# Mutations in a minibinder designed against a Bacillota transferase

The target was a transferase from Bacillota, or possibly one domain of it.

Target sequence: MRKLIGYVLYNSLCKYLPASTSLSGNFSRSARGFCGKLIIEKCGNNVNIERGAVFSNRIEIGNNSGIGLRAFIQGRTIIGDNVMMGPDCVIYTINHATDMTDIPMNLQGVKKEKIVNIGDDVWIGGRVILLPGVNIGSGAIVAAGSVVTKDVPNYSVVGGNPAKVLKYRDKKGRSDE

Starting binder sequence: DSSSPEYRRLMRAMASFMVSIIRKLKAAGIDPDDIEELKEVLKEYIEQFGGSPSEAKEFLALI

In silico complex, binder last:
């Protein structure tokens, strides 16, 4: 029953409370966080769920991490500690089946869910899309507006659609360059 | 601040909303043990958001 009331409170009221930066933002942030603790089985301390976020109850989220304003998290996603997420991010975990060409794709169903993993100390910019099964390495920065189709290395800065490595935060000792 | 008049109004508004949900579930015939679990969630909420024991008692009495 705790998850059920958390879900009801979040989806009927807390999700629509003012953004964390408004005058009533401290209450609104605390209320969304309270609902998050009821809904999310592995939820760290000091988690910030911003206004309008929609997320699966099967996520895990570490300490001092945030779910961005109006974010959409489709399914099982593991989020580490100290993750910043900008507004309007989308995380997909399911693809439709498309291998058959002799029937419409909407009749082929879905593939097995592919978990998305986000490490520690990651900055995900606004309007980023993560595709099913990607792993975001710890210390990475994903530039705003990127579509991440492949794993992102630790401490990399990636951007674009499809996202590509633009640079590393620490250039020292990078032998692959 | 949990003591500000606006914060307290919002806290009490959400508590009232929780009471209304629990009353509807109770009227729908939800298991009494589940209703008690929901009362505990309401009590946890009030305590976490700066409510007094007497405020918690006030809201629980409405169920």
């Amino acid at each position: 029953m705790r998850k059920l009331i958390g879900y009801v409170l979040y989806n009927s009221l807390c999700k629509y409370l003012p953004a964390s930066t408004s005058l009533s933002g401290n209450f609104s942030r605390s209320a969304r966080g309270f609902c998050g603790k009821l809904i999310i089985e592995k939820c760290g301390n000091n988690v910030n769920i911003e206004r309008g976020a929609v997320f699966s109850n099967r996520i895990e989220i570490g300490n001092n991490s945030g779910i961005g304003l109006r974010a959409f998290i489709q399914g099982r996603t593991i989020i580490g500690d100290n993750v910043m997420m900008g507004p309007d991010c989308v995380i997909y975990t399911i693809n439709h089946a498309t291998d058959m060409t002799d029937i419409p794709m909407n009749l082929q169903g879905v593939k097995k869910e592919k978990i998305v993993n986000i490490g520690d100390d990651v900055w995900i910019g606004g309007r980023v899309i993560l595709l099913p099964g990607v792993n975001i390495g710890s210390g990475a920065i994903v530039a705003a507006g990127s579509v991440v189709t492949k794993d992102v290395p630790n401490y990399s800065v990636v951007g674009g659609n499809p996202a590509k490595v633009l640079k590393y935060r620490d250039k020292k000792g990078r032998s692959d360059e | 601040d949990s003591s500000s008049p606006e914060y307290r109004r919002l806290m009490r508004a959400m508590a009232s909303f929780m009471v209304s949900i629990i009353r509807k579930l109770k009227a729908a015939g939800i298991d009494p043990d589940d209703i008690e679990e929901l009362k505990e969630v309401l009590k946890e909420y009030i305590e976490q958001f700066g409510g007094s024991p007497s405020e918690a008692k006030e809201f629980l009495a409405l169920i």

All structures and binding effects described here were predicted by computation, not measured.

## F to L at position 17, L to F at 38 and E to M at 44

The starting binder served as the first template, the best design so far. Its F17 lay against target L9, S12 and L13, its L38 touched target M1 and I5, and its E44 formed a salt bridge with target R2. With all three mutations, the complex was predicted to be far looser. The variant could not be placed reliably on the target, and no single mutation could be held responsible.

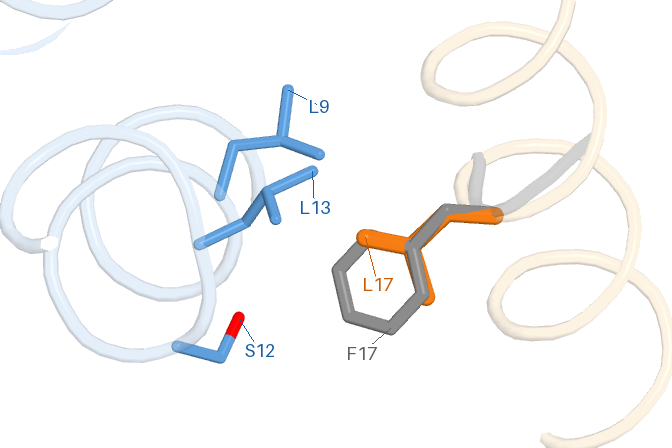
F to L at position 17, overlaid on the template's pose near target L9, S12 and L13, with the old side chain gray, the new one orange and target residues blue. The close-ups each come from a single predicted structure, whose polar contacts are dashed; the discussion ignores those that don't recur across predictions.

## L to I at position 38

Binder L38, in the second helix, rested on target M1 and I5. The isoleucine variant's predicted affinity sank below the template's. I38 kept both contacts and binder I21 reached target I5, while binder E37 lost its hydrogen bond to the target M1 backbone. Isoleucine branches close to the backbone and may have fitted awkwardly, although the contacts did not settle the cause.

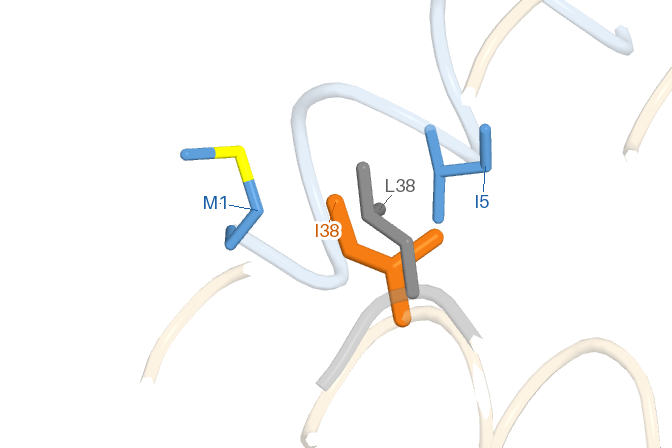
L to I at position 38, with target M1 and I5.

## L to Y at position 38

The same leucine, beside target M1 and I5, was next replaced by tyrosine. This greatly loosened the binder's modelled grip. No dependable binding arrangement emerged, suggesting too little room for a rigid aromatic ring.

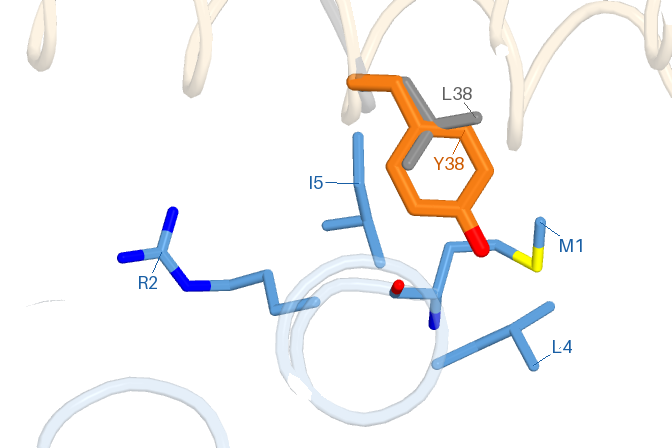
L to Y at position 38, overlaid on the template's pose near target M1, R2, L4 and I5.

## E to Y at position 44

Binder E44, in the second helix, paired with the positive charge of target R2. The computed effect of tyrosine on binding was negative. The variant's placement was uncertain, but a neutral side chain could not have preserved the salt bridge, which plausibly explained the decline.

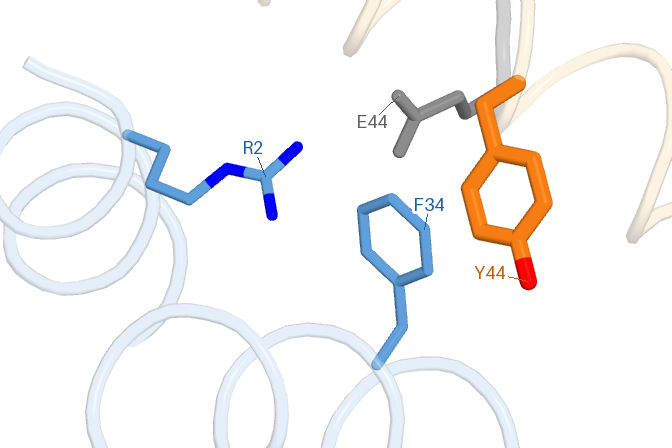
E to Y at position 44, with target R2 and F34.

## Y to S at position 7

Binder Y7, early in the first helix, leaned on target F27. With serine, the complex was expected to be looser than with the template. S7 only grazed F27, and was probably too small to cover the nonpolar ring as tyrosine had.

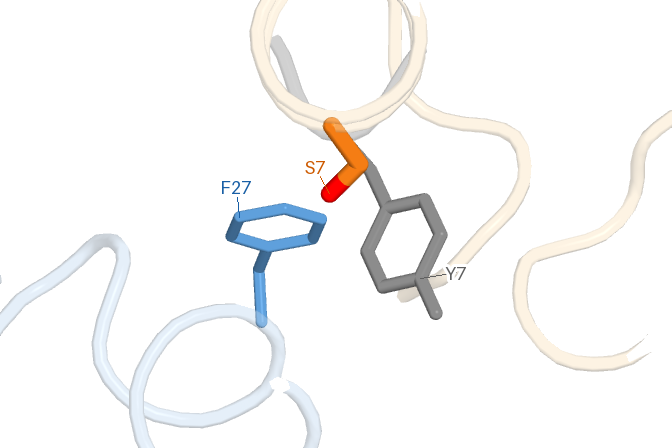
Y to S at position 7, with target F27.

## E to D at position 37

Binder E37, in the second helix, hydrogen-bonded to the backbone of target M1 and lay against target R2. The aspartate variant's computed affinity fell below the template's, and its position on the target was unresolved. Aspartate retains the charge but is a carbon shorter and less favorable in helices, so reach or helix stability may have suffered.

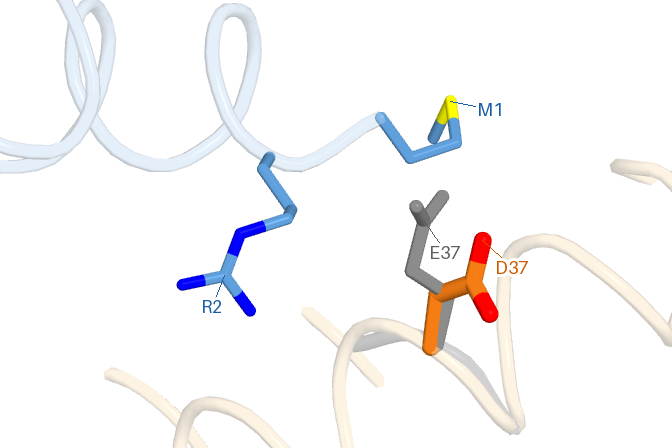
E to D at position 37, overlaid on the template's pose near target M1 and R2.

## I to L at position 21

Binder I21, in the first helix, touched target V8. Introducing leucine left the predicted grip essentially unchanged. L21 contacted target I5 as well as V8, while binder F17 lost contact with target S12. These similarly sized nonpolar residues seemed interchangeable here, and the template kept isoleucine.

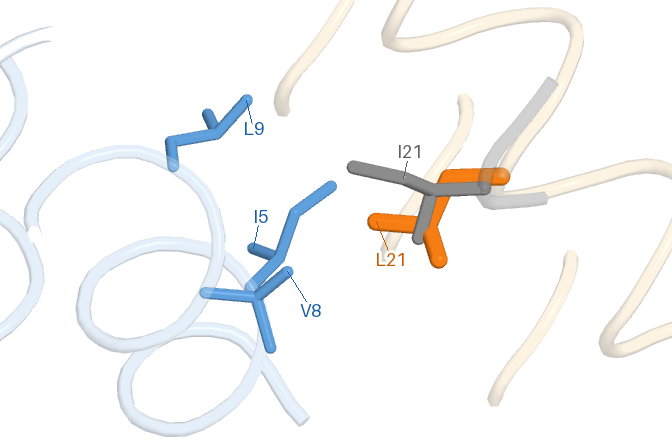
I to L at position 21, with target I5, V8 and L9.

## F to V at position 49

Binder F49, in the second helix, sat against target F27, S30, A31 and F34. Valine was computed to be unfavorable for binding. The variant had no well-defined placement, and its short side chain presumably could not span this patch between aromatic rings.

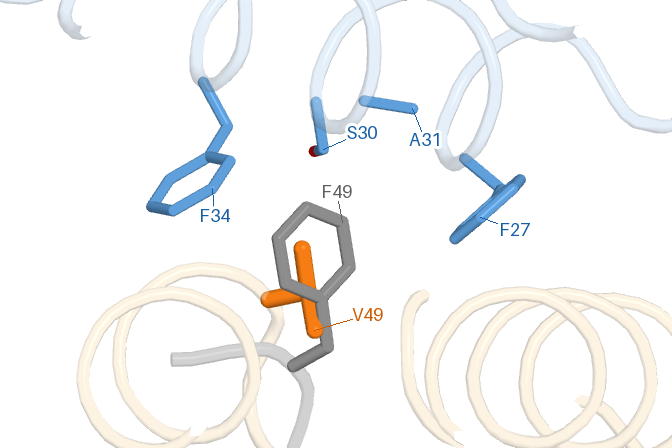
F to V at position 49, with target F27, S30, A31 and F34.

## L to I at position 10, D to F at 34 and Y to L at 45

Binder L10 touched target F27, binder D34 touched target M1, and binder Y45 touched target F34. The complex bearing all three mutations was predicted to be much looser. It yielded no trustworthy structure from which to separate their effects, although making these positions more hydrophobic overall had evidently not been enough.

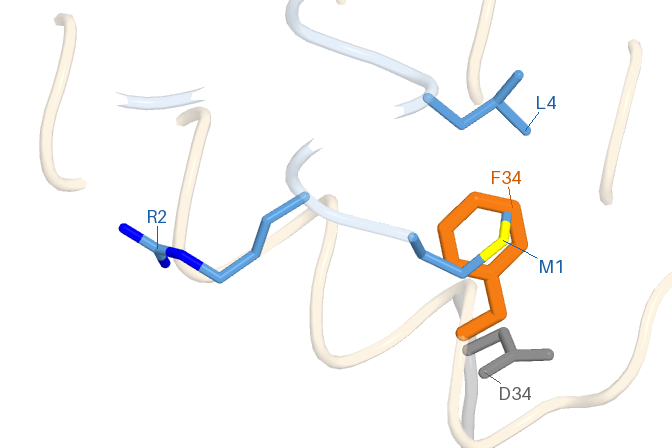
D to F at position 34, overlaid on the template's pose near target M1, R2 and L4.

## L to I at position 25

Binder L25, in the first helix, only brushed target M1. The isoleucine variant's predicted affinity stayed about level with the template's. I25 settled against M1 and binder I22 reached target I5, but the hydrogen bond from binder E37 disappeared. These changes may have offset each other or mattered little, and leucine was retained.

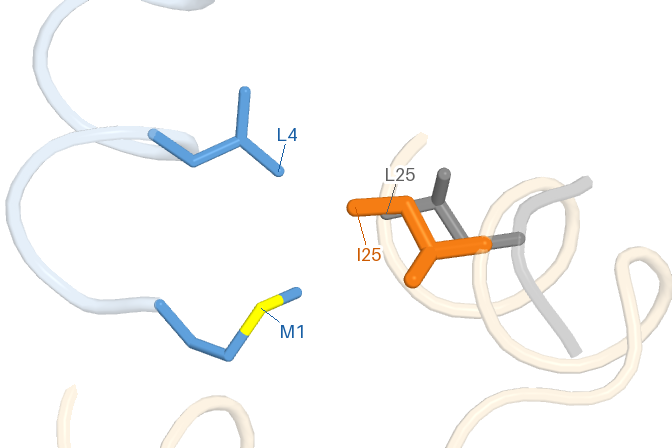
L to I at position 25, with target M1 and L4.

## E to Y at position 37

Binder E37, which met the target M1 backbone and R2, was this time changed to tyrosine. The mutation severely weakened the modelled grip, leaving no credible bound arrangement. Together with the aspartate result, this suggested that the site suited a long, flexible acid better than a short acid or a bulky neutral ring.

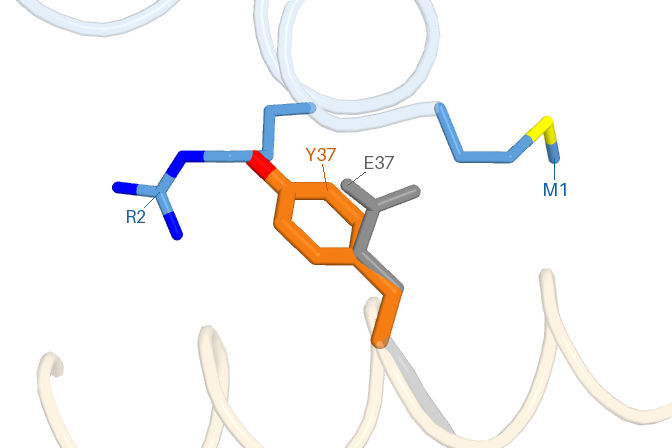
E to Y at position 37, overlaid on the template's pose near target M1 and R2.

## E to R at position 44

Arginine replaced binder E44, the salt-bridge partner of target R2. The computed outcome for binding was negative, and the variant could not be positioned with confidence. Like tyrosine, arginine removed the complementary charge, and it may also have repelled R2.

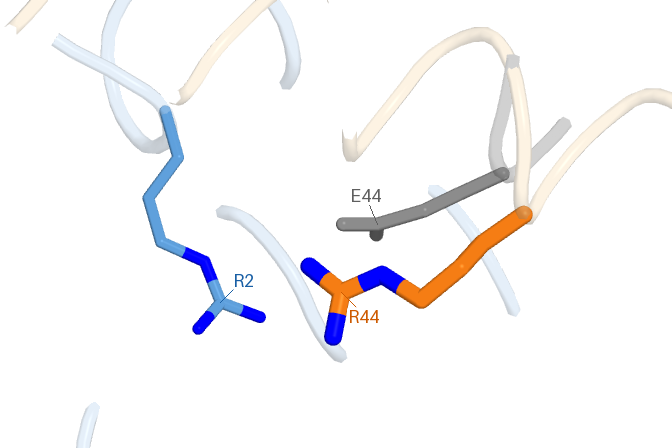
E to R at position 44, with target R2.

## Y to W at position 7

Tryptophan replaced binder Y7, whose ring rested on target F27. The complex was predicted to be tighter, and this variant became the template. W7 contacted target N26 as well as F27. Its broader ring probably buried more surface, consistent with the opposite effect of serine. Binder E37 again lost its hydrogen bond to target M1, so that bond appeared dispensable.

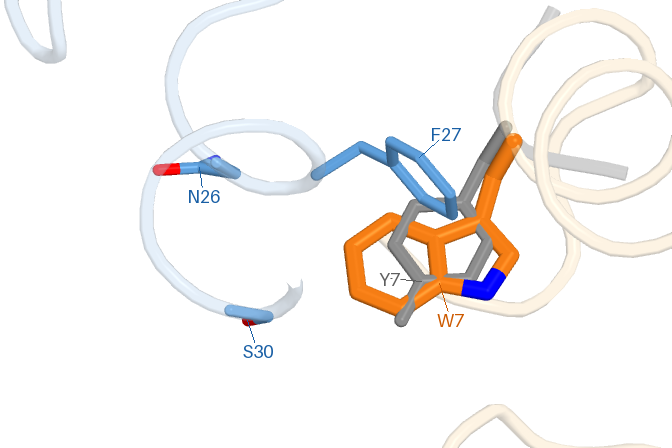
Y to W at position 7, with target N26, F27 and S30.

## M to H at position 14, Y to G at 45 and F to Y at 49

In the new template, binder M14 touched target L9, L13 and C14, binder Y45 touched target F34, and binder F49 touched target F27, S30, A31 and F34. The triple variant's predicted affinity dropped far below the template's, and its placement was unreliable. Histidine and tyrosine added polar groups to a largely nonpolar surface, while glycine removed a ring and tends to destabilize helices. Any of these could have contributed.

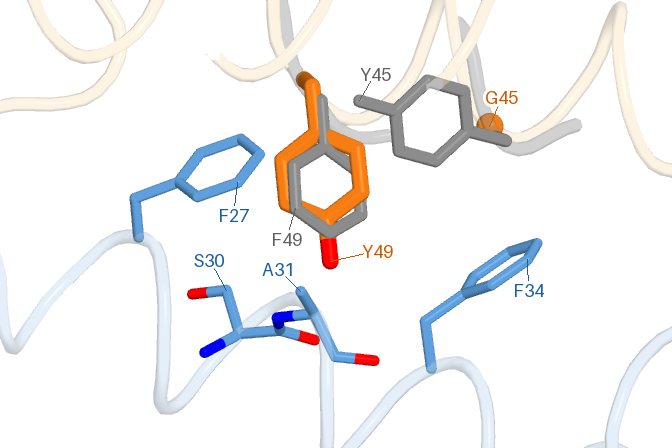
F to Y at position 49 and Y to G at 45, overlaid on the template's pose near target F27, S30, A31 and F34.

## D to W at position 34

Binder D34, in the second helix, lay against target M1. Grafting tryptophan onto the template loosened its predicted grip. W34 still touched only M1, so the added bulk found no new partner, but the contacts did not otherwise explain the decline.

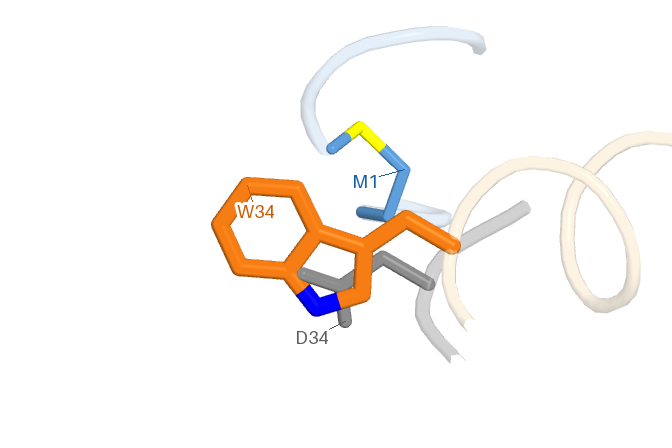
D to W at position 34, with target M1.

## L to Q at position 10

Binder L10, in the first helix, rested against target F27. Glutamine was computed to be favorable for binding and was carried forward alongside W7. Q10 kept the same contact, leaving the gain unexplained. Possibly its methylene groups covered the ring while its amide faced the solvent.

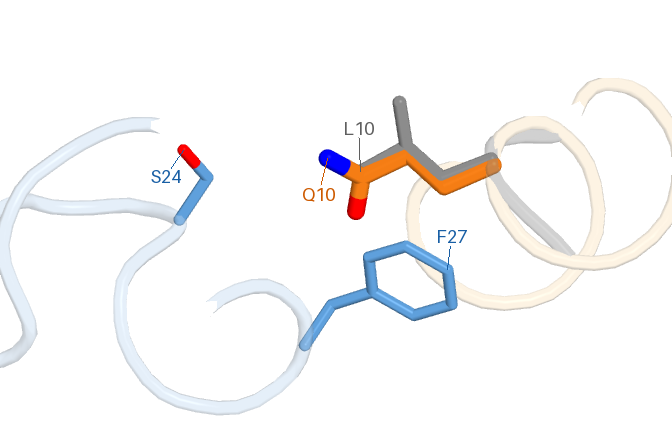
L to Q at position 10, with target S24 and F27.

## F to W at position 17

Binder F17, midway along the first helix, covered target L9, S12 and L13. With tryptophan, the complex was expected to be looser than with the template. W17 touched the same residues, so the contacts offered no explanation, though the fused rings may have fitted less comfortably than a single ring.

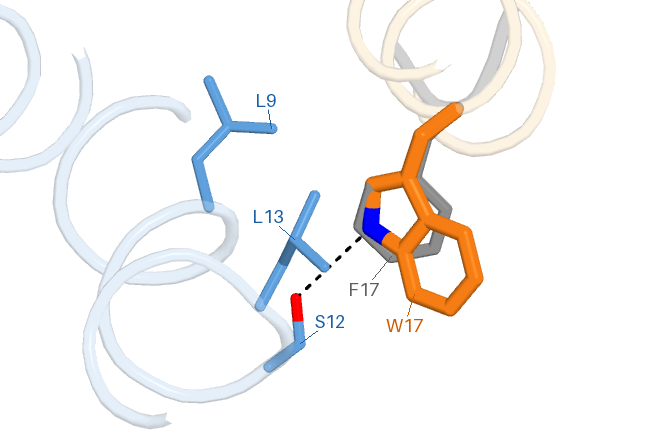
F to W at position 17, with target L9, S12 and L13.

## L to A at position 38

Alanine replaced binder L38, which still lay on target M1 and I5. The variant's predicted affinity rose above the template's, and it became the new template. A38 kept both contacts, while binder L25 settled onto target M1 and binder I22 lost contact with target I5. Given the isoleucine and tyrosine results, the site was probably cramped, and a small, helix-favoring residue may have let the surfaces seat better.

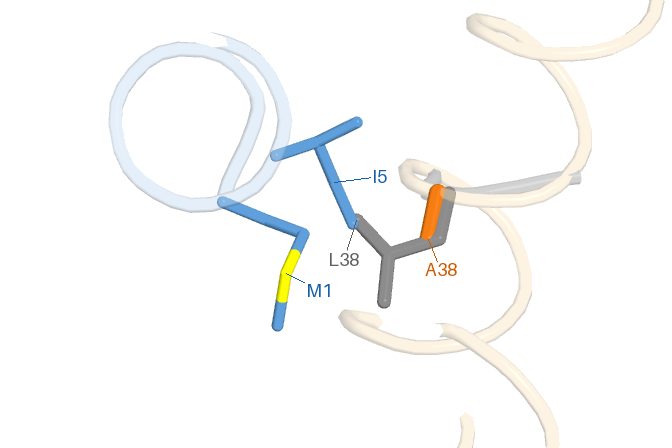
L to A at position 38, with target M1 and I5.

## S to K at position 2, F to Y at 17 and Y to F at 45

Binder S2, in a loop, had no stable contact with the target. Binder F17 touched target L9, S12 and L13, and binder Y45 touched target F34. Together the mutations improved the modelled grip, and all were kept. Y17 stayed against L9 and L13 and formed a hydrogen bond with S12, F45 remained on F34, and K2 found no lasting partner. The hydrogen bond was a plausible contributor, but none of the mutations was tested alone.

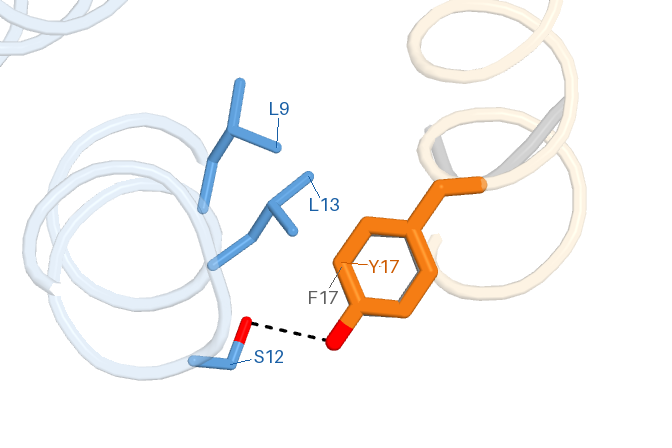
F to Y at position 17, with target L9, S12 and L13.

## The resulting design and the target's preferences

This last variant was the best overall. It carried K2, W7, Q10, Y17, A38 and F45, had a confidently modelled interface, and was predicted to bind far better than the starting design.

Final binder sequence: DKSSPEWRRQMRAMASYMVSIIRKLKAAGIDPDDIEEAKEVLKEFIEQFGGSPSEAKEFLALI

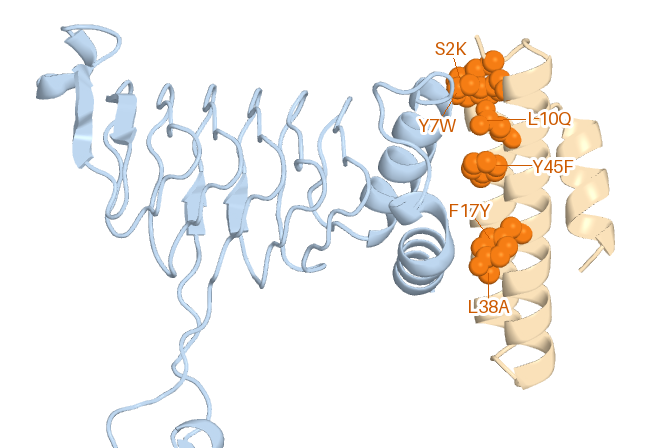
The final complex, with the target pale blue, the binder pale orange and side chains that differ from the start shown as orange spheres.

The predictions favored covering the target's largely nonpolar helical surface with side chains sized to each site. Around target F27 and F34, this meant a broad aromatic ring at binder position 7, glutamine over leucine at 10, and phenylalanine at 49, with another ring at 45. Along the target's first helix, position 17 suited a single ring, with tyrosine able to hydrogen-bond to target S12, while positions 21 and 25 accepted either leucine or isoleucine. Binder M14, M18 and V41 also carried the nonpolar interface, although M14 was never changed alone and the other two were never varied.

Near the target's N terminus, the predictions favored alanine at binder position 38 and glutamates at 37 and 44 beside target R2. They argued against shrinking the rings at 7 or 49, placing tryptophan at 17 or 34, putting isoleucine or tyrosine at 38, shortening or neutralizing the acid at 37, and removing or reversing the charge at 44.